# Editing a nanobody against an Xcc1710-like protein

The target was an Xcc1710-like domain-containing protein from Gammaproteobacteria, possibly a single domain of a longer chain. Its binding site combined a helix bearing both charged and hydrophobic side chains with neighboring strands and loops.

Target sequence: MHFAEDRDIGEFAIRRYGPEGIEVNETLYPGPLLLTPERLETTGLPATLEALDEACLRPWLADRPEILLLGTGSRLRFPDPRLIAWVEAAGTGCEVMDTPAACRTWNILASDRRRVVALLFPL

Starting nanobody (VHH) sequence: QVQLVESGGGSVQAGGSLRLSCAASGVTVRLPMMGWFRQAPGKQREFVAAISSDRGITYYADSVKGRFTITRDNAKNTMYLQMDSLKPEDTAVYYCNAEVELPGNRLGSYWGQGTQVTVSS

Modelled complex:
Amino acid sequence: MHFAEDRDIGEFAIRRYGPEGIEVNETLYPGPLLLTPERLETTGLPATLEALDEACLRPWLADRPEILLLGTGSRLRFPDPRLIAWVEAAGTGCEVMDTPAACRTWNILASDRRRVVALLFPL
Amino acid sequence: QVQLVESGGGSVQAGGSLRLSCAASGVTVRLPMMGWFRQAPGKQREFVAAISSDRGITYYADSVKGRFTITRDNAKNTMYLQMDSLKPEDTAVYYCNAEVELPGNRLGSYWGQGTQVTVSS
């Protein structure tokens, strides 16, 4: 039997998600959350995908992360295409997927030197 | 339980190519997200590449972009890493990883045993 469970992926591992929120490490976060390899934030975020705008994202894109990973809740939904275009014009790849997919993607991409920012809307 | 087995490692001279495979077993469903990591002696494990099952979206570390290509065969739950233009700096143990959804909406992270890649100058 050749498998191992390992905690070598970044400082913030997403452990589960559900109707009550997203669990990062040992803490459940019921609302939107933003992750970088070094930070977890819950304040100053829009309550819904529809409220997401440039002003919200600008502080988090200032360091020009490689990827903005956008988890859109229980279903894949697209923000305003002009917002996606703005993110990509700033040099950041914008990946849009439902939140379960975003959680899996975050766990695999969030290693050292991976410049990923994840904005996750709850289910 | 998910079991990941890497193969295709070996020794090659700089500029050469190798193709790694990672086969997943012990699952009844397609793995949604798989990737490659590597670890050189005395260094921390680092991300190399990843691929999603649904849309085939790929991600690469800057150090390998343009030289490595990740692909997958969803029917076999197998992913591949084509490594071209190999450099001595690519010498490492390469590990297959999968991020999966478990019962209760939990996330599991599974790792293979690793396969050695050695690139000589």

All structures and effects on binding were computed, and none was tested by experiment. Residues are numbered sequentially along each chain, without an antibody numbering scheme. Each candidate was made from the best design so far, with edits in the binder's three variable loops, CDR1 to CDR3.

## Met34Asn and Glu101Trp

The model predicted that Met34Asn with Glu101Trp greatly weakened the interface, so the starting design stayed. In the binder, Glu101 had hydrogen-bonded to target Tyr17 and formed a salt bridge with target Arg104, while Met34 only grazed target Ile108. Tryptophan cannot supply that charge pairing, a plausible cost, but the candidate could not be placed reliably on the target and neither edit was isolated.

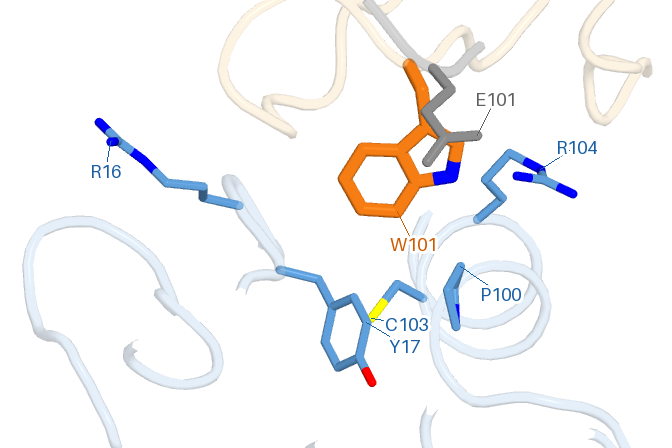
Binder edit Glu101Trp, with the old side chain in gray, the new one in orange and target residues, including Tyr17 and Arg104, in blue. Here and below, any dashes link polar atoms that lie close in one sampled model; the discussion ignores those that don't recur across predictions.

## Gly35Thr and Ser109Asn

Set against the starting design, the Gly35Thr and Ser109Asn candidate had far inferior predicted binding and was dropped. Binder Gly35 had lightly touched target Ile108, and binder Ser109 had no lasting contact. No dependable bound structure emerged, so crowding where glycine gained a side chain was only a possibility.

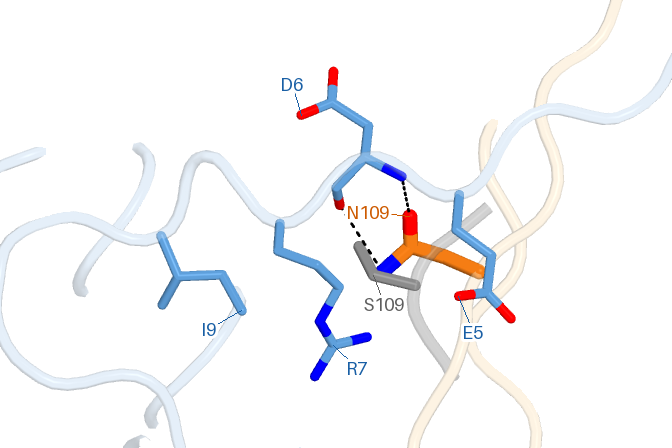
Binder edit Ser109Asn, shown with target Glu5, Asp6, Arg7 and Ile9.

## Tyr59Leu

The computed interface for Tyr59Leu was worse than that of the starting design, and tyrosine stayed. This CDR2 ring had rested against target Ile67, Glu95, Thr105 and Leu109, whereas leucine reached only Glu95 and Thr105. Binder Tyr60 also lost its backbone hydrogen bond to target Arg114. The patch seemed to suit a broad aromatic side chain.

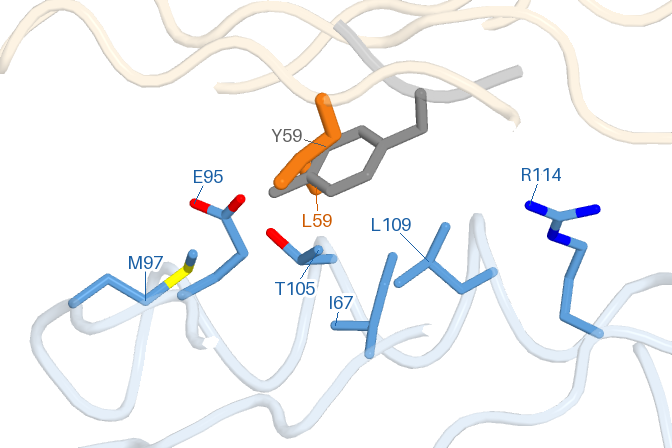
Binder edit Tyr59Leu, shown with target Ile67, Glu95, Thr105 and Leu109.

## Met33Asp and Ser53Asp

According to the model, Met33Asp with Ser53Asp strengthened the interface, and both were carried forward. Met33 in the binder's CDR1 had packed against target Thr105 and Ile108. Aspartate instead formed a salt bridge with target Arg104 and a hydrogen bond to target Thr105.

In CDR2, binder Ser53 had lacked a steady partner, but Asp53 paired with the same arginine. Arginine's broad, positively charged tip can engage more than one carboxylate, which may explain the gain, although each edit's share was unknown.

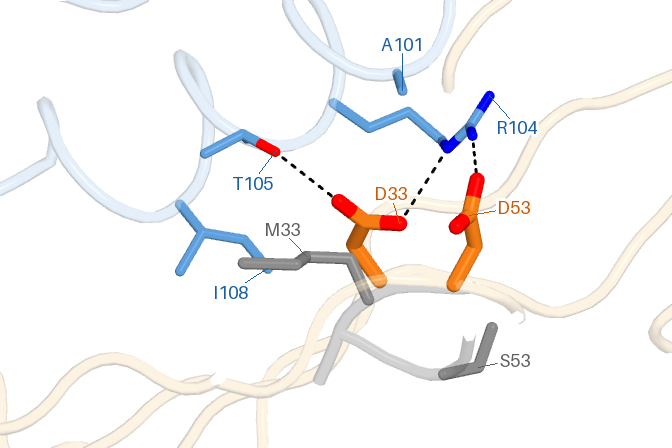
Binder edits Met33Asp and Ser53Asp, shown with target Arg104, Thr105 and Ile108.

## Ala50Arg

Compared with the best design so far, the Ala50Arg candidate was predicted to bind far less well and was discarded. Binder Ala50 had just brushed target Ile108, and with arginine the model found no convincing arrangement of the complex. A long, charged side chain was probably hard to accommodate beside this hydrophobic part of the helix.

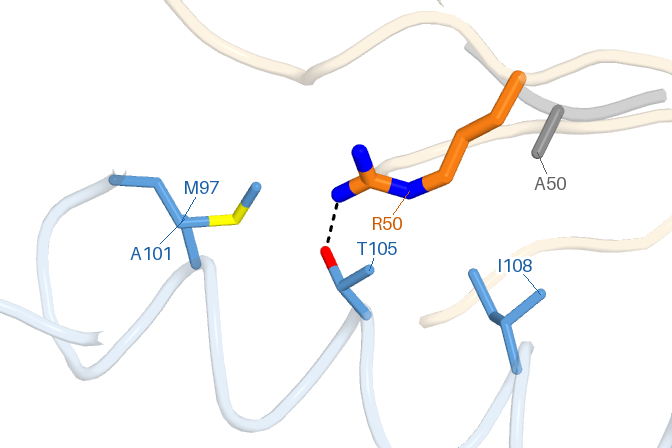
Binder edit Ala50Arg, shown with target Met97, Ala101, Thr105 and Ile108.

## Asp33Gln and Asn105Ser

With Asp33Gln and Asn105Ser, the interface was expected to be worse than that of the best design so far, and neither was kept. Binder Gln33 packed along the helix but lacked aspartate's salt bridge to target Arg104 and hydrogen bond to target Thr105. Binder Ser105 preserved asparagine's packing and backbone hydrogen bond with target Tyr17, leaving the lost acid as the likelier cause.

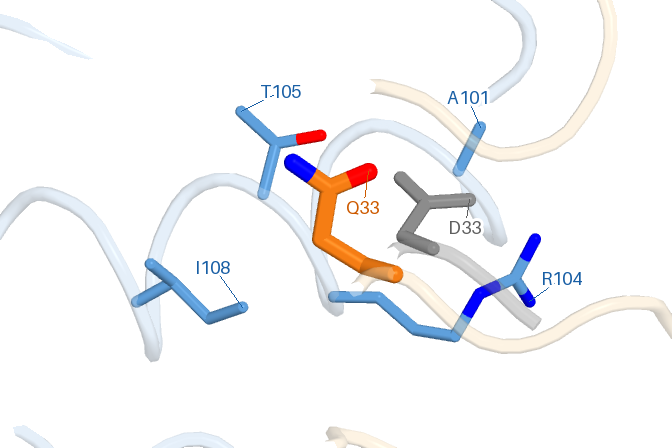
Binder edit Asp33Gln, shown with target Arg104, Thr105 and Ile108.

## Glu99Gln and Gly104Glu

Modeling indicated that Glu99Gln with Gly104Glu strengthened the interface, and this candidate became the best design so far. Binder Gln99 kept glutamate's hydrogen bond to target Asn107 and its packing against target Ile108, though not its contact with target Arg104. A neutral amide may be easier than an acid to bury beside isoleucine.

Binder Gly104 had scarcely reached target Arg16, whereas Glu104 hydrogen-bonded to it. That bond came from the binder's backbone, and no salt bridge appeared despite the opposite charges. Binder Trp111 also gained contact with target Ile9. Either edit, or both, could have helped.

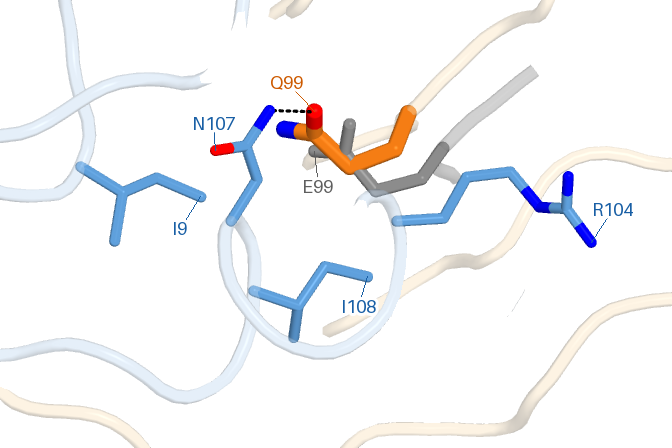
Binder edit Glu99Gln, shown with target Ile9, Arg104, Asn107 and Ile108.

## Arg55Lys and Arg106Pro

The Arg55Lys and Arg106Pro candidate fell far below the best design so far in predicted binding and was rejected. Binder Arg55 had grazed target Met97, and lysine gained a hydrogen bond to the backbone of target Val96. Binder Pro106 still lay against target Arg16, without arginine's like charge.

However, binder Glu104 and Asn105 lost their backbone hydrogen bonds to target Arg16 and Tyr17. Proline restricts backbone shape and may have pulled CDR3 out of alignment with the target strand.

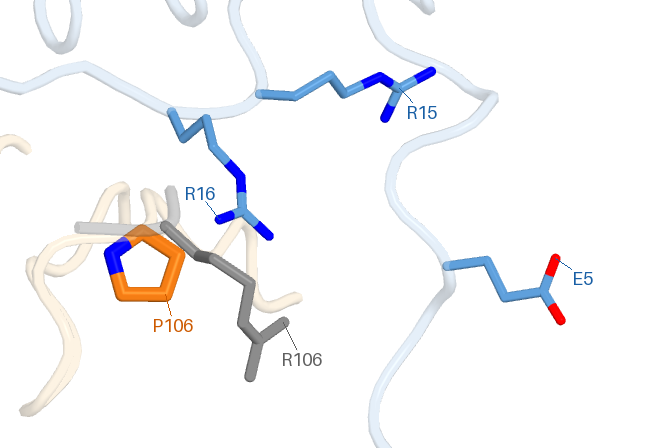
Binder edit Arg106Pro, shown with target Glu5, Arg15 and Arg16.

## Arg30Ile and Gly35Asn

The predicted interface for Arg30Ile with Gly35Asn was far worse, leaving the best design so far unchanged. Binder Ile30 removed a positive charge near target Arg104 but found no contact of its own. Binder Asn35 pressed against target Ile108, which glycine had hardly touched, while binder Phe37 lost target Ile9 and binder Gln99 stopped packing against target Asn107. As with threonine earlier, a side chain at binder position 35 may have disturbed a close fit.

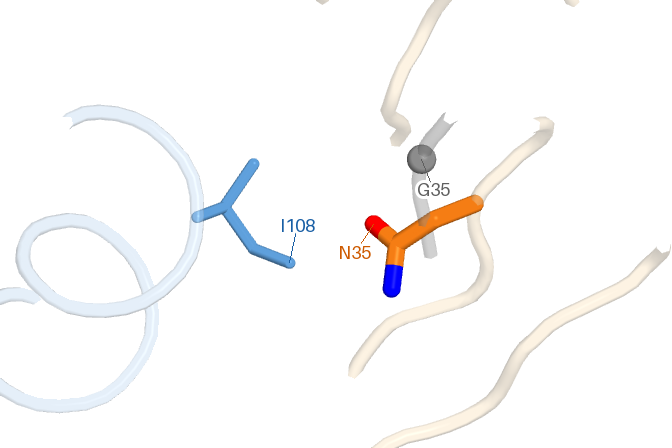
Binder edit Gly35Asn, shown with target Ile108.

## Arg106Leu and Tyr110Ser

In the model, Arg106Leu with Tyr110Ser weakened the interface, so both were set aside. Binder Leu106 kept the packing against target Arg16 while removing the like charge, and binder position 110 had no steady contact before or after. The contacts did not explain the decline.

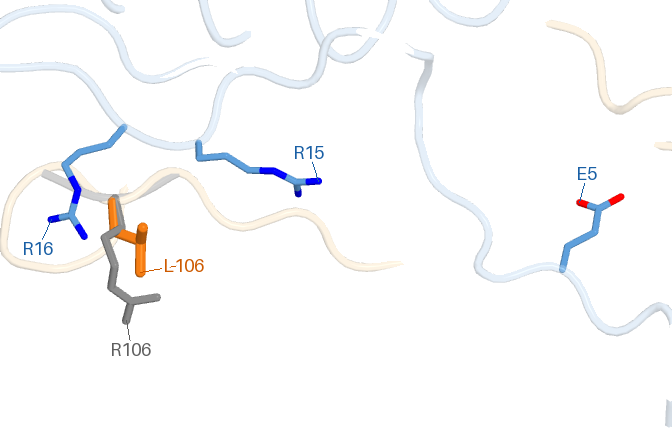
Binder edit Arg106Leu, shown with target Glu5, Arg15 and Arg16.

## Tyr59Trp and Arg106Asp

Set against the best design so far, the Tyr59Trp and Arg106Asp candidate had about the same predicted binding and was not adopted. Binder Trp59 still covered target Thr105 and Leu109, trading target Ile67 for Glu95 and Met97. Binder Asp106 turned the like-charge pairing with target Arg16 into a salt bridge. The edits may each have been neutral, or their effects may have canceled.

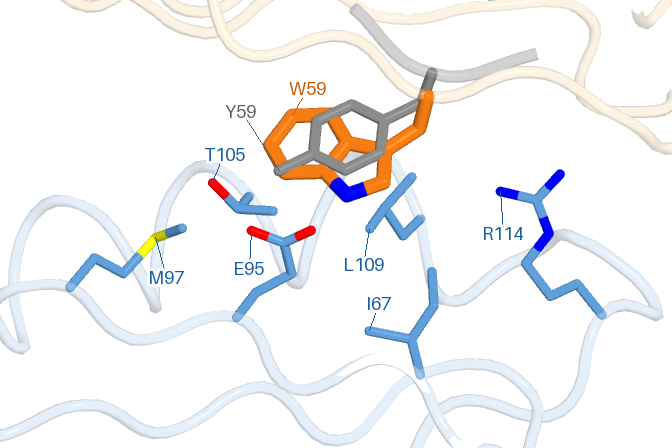
Binder edit Tyr59Trp, shown with target Ile67, Glu95, Met97, Thr105 and Leu109.

## Arg30Glu and Arg106Pro

For Arg30Glu with Arg106Pro, the computed interface was far worse than that of the best design so far, and the pair was dropped. Binder Arg30 had sat near target Arg104, yet glutamate formed no salt bridge there. Binder Pro106 kept contact with target Arg16, but binder Glu104 again lost its backbone hydrogen bond to that residue. The repeat cast further suspicion on proline without isolating it.

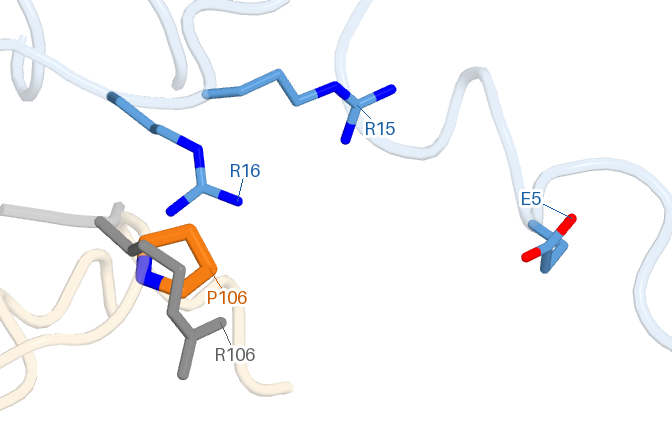
Binder edit Arg106Pro, shown with target Glu5, Arg15 and Arg16.

## Arg55Lys and Gly108Leu

The model predicted a weaker interface for Arg55Lys with Gly108Leu, and neither was retained. Binder position 55 exchanged a faint contact with target Met97 for faint ones with target Leu76 and Val96, while binder position 108 remained unengaged. Elsewhere, binder Arg45 lost its hydrogen bond to target Asp8, and binder Phe47 came off target Ile108. Contacts at the edited sites offered no clear reason.

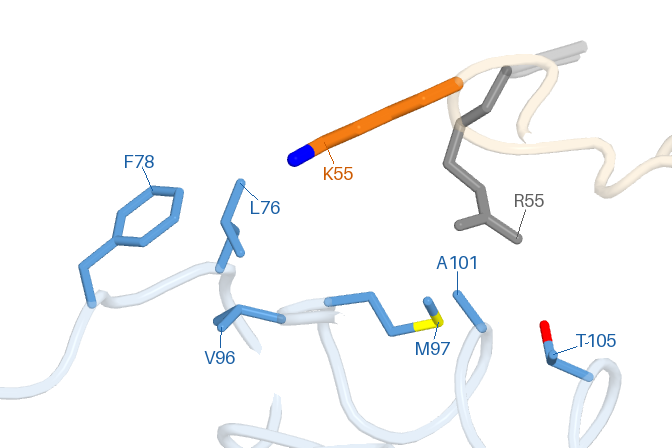
Binder edit Arg55Lys, shown with target Leu76, Phe78, Val96 and Met97.

## Tyr59Leu and Glu101Thr

Beside the best design so far, the Tyr59Leu and Glu101Thr candidate was inferior in predicted binding and went no further. Binder Leu59 gained target Glu95 but lost target Thr105. Binder Thr101, shorter than glutamate and uncharged, gave up the hydrogen bond to target Tyr17 and the salt bridge to target Arg104. Leucine had already fared poorly alone, so threonine's own cost was uncertain.

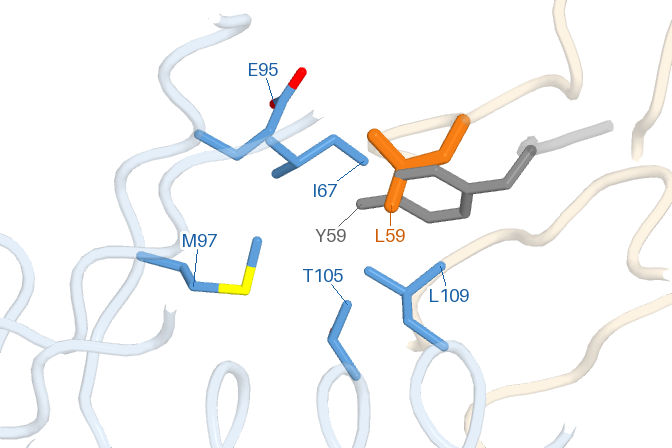
Binder edit Tyr59Leu, shown with target Ile67, Glu95, Thr105 and Leu109.

## Tyr59Leu and Gly108Lys

The modeled interface for Tyr59Leu with Gly108Lys was worse, and the best design so far stood. Binder Leu59 picked up target Glu95 but lost tyrosine's contacts with target Ile67 and Thr105. Binder Lys108, replacing an unengaged glycine, only skimmed target Asp6. Reduced coverage by leucine was again a plausible cause.

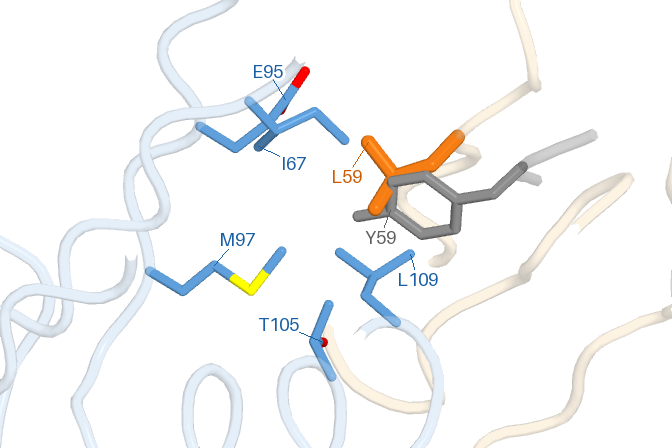
Binder edit Tyr59Leu, shown with target Ile67, Glu95, Met97, Thr105 and Leu109.

## Ala50Met and Ser109Tyr

By the model's estimate, Ala50Met with Ser109Tyr sharply weakened the interface, and both were discarded. Each replaced glancing contacts with fuller packing: binder Met50 against target Thr105, Ile108 and Leu109, and binder Tyr109 against target Ile9. Meanwhile, binder Phe37 lost target Ile9 and binder Gln99 lost target Ile108. The added bulk seemed to gain contacts by displacing existing ones.

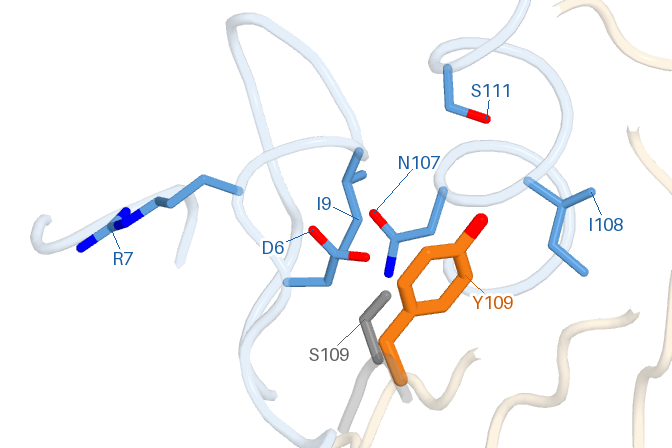
Binder edit Ser109Tyr, shown with target Asp6, Arg7, Ile9 and Asn107.

## Ser52Val

Set against the best design so far, the Ser52Val candidate had superior predicted binding and was kept. Serine at this CDR2 position had made no lasting contact, whereas valine packed against target Thr105. Binder Tyr59 also gained a hydrogen bond to target Glu95. Because the edit came alone, it could be credited with the gain, probably because a compact hydrophobic side chain suited threonine's partly nonpolar surface.

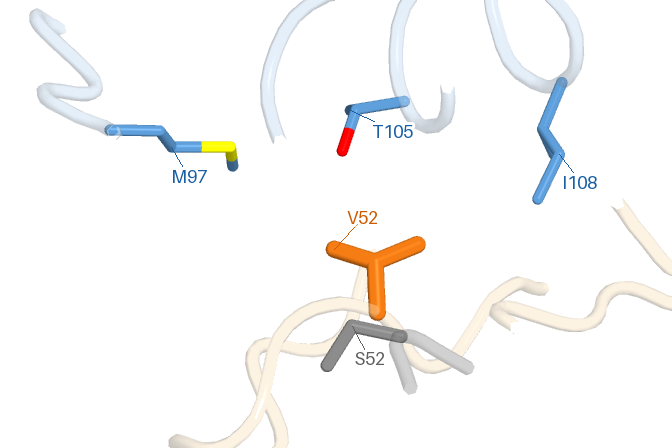
Binder edit Ser52Val, shown with target Met97, Thr105 and Ile108.

## The resulting design

The best design overall carried Met33Asp, Ser52Val, Ser53Asp, Glu99Gln and Gly104Glu. Its interface was modeled with confidence, and its predicted binding was far better than that of the start.

Final sequence: QVQLVESGGGSVQAGGSLRLSCAASGVTVRLPDMGWFRQAPGKQREFVAAIVDDRGITYYADSVKGRFTITRDNAKNTMYLQMDSLKPEDTAVYYCNAQVELPENRLGSYWGQGTQVTVSS

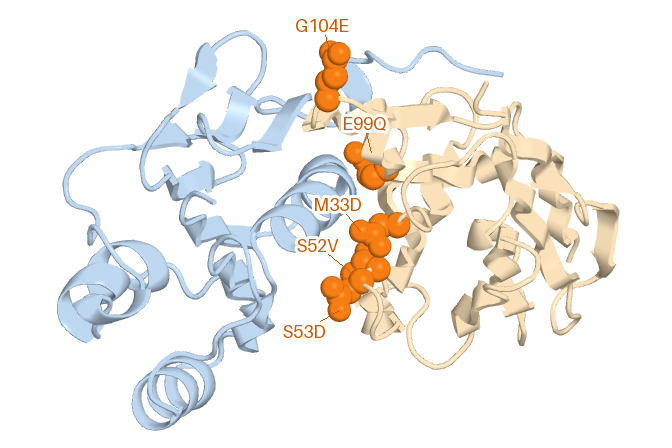
The whole final complex, with the target in pale blue, the binder in pale orange and side chains that differ from the start as orange spheres.

## What the predictions favored

Along the target helix, the predictions favored an acid at binder position 33 facing target Arg104, and a small hydrophobic residue at 52 against target Thr105. Binder Gln99, adopted as part of a pair, supplied a hydrogen bond to target Asn107. The case for binder Asp53 was less clear, since its salt bridge was absent from the final model.

Aromatic side chains covered the adjoining surface. The binder's framework residues Phe37 and Phe47, never edited, lay against target Ile108. At binder position 59, tyrosine was favored over leucine, and tryptophan appeared tolerable.

Along the target strand from Arg15 to Tyr17, the favored CDR3 made backbone hydrogen bonds through binder residues 104, 105 and 107, with binder Glu101 also bonding to target Tyr17. Binder Arg45 added a salt bridge to target Asp8.

The predictions argued most directly against arginine at binder position 50 and leucine at 59. Paired edits also suggested keeping position 50 small, retaining glycine at 35 and glutamate at 101, and avoiding proline at 106. Removing a like charge or adding a contact did not by itself ensure better predicted binding.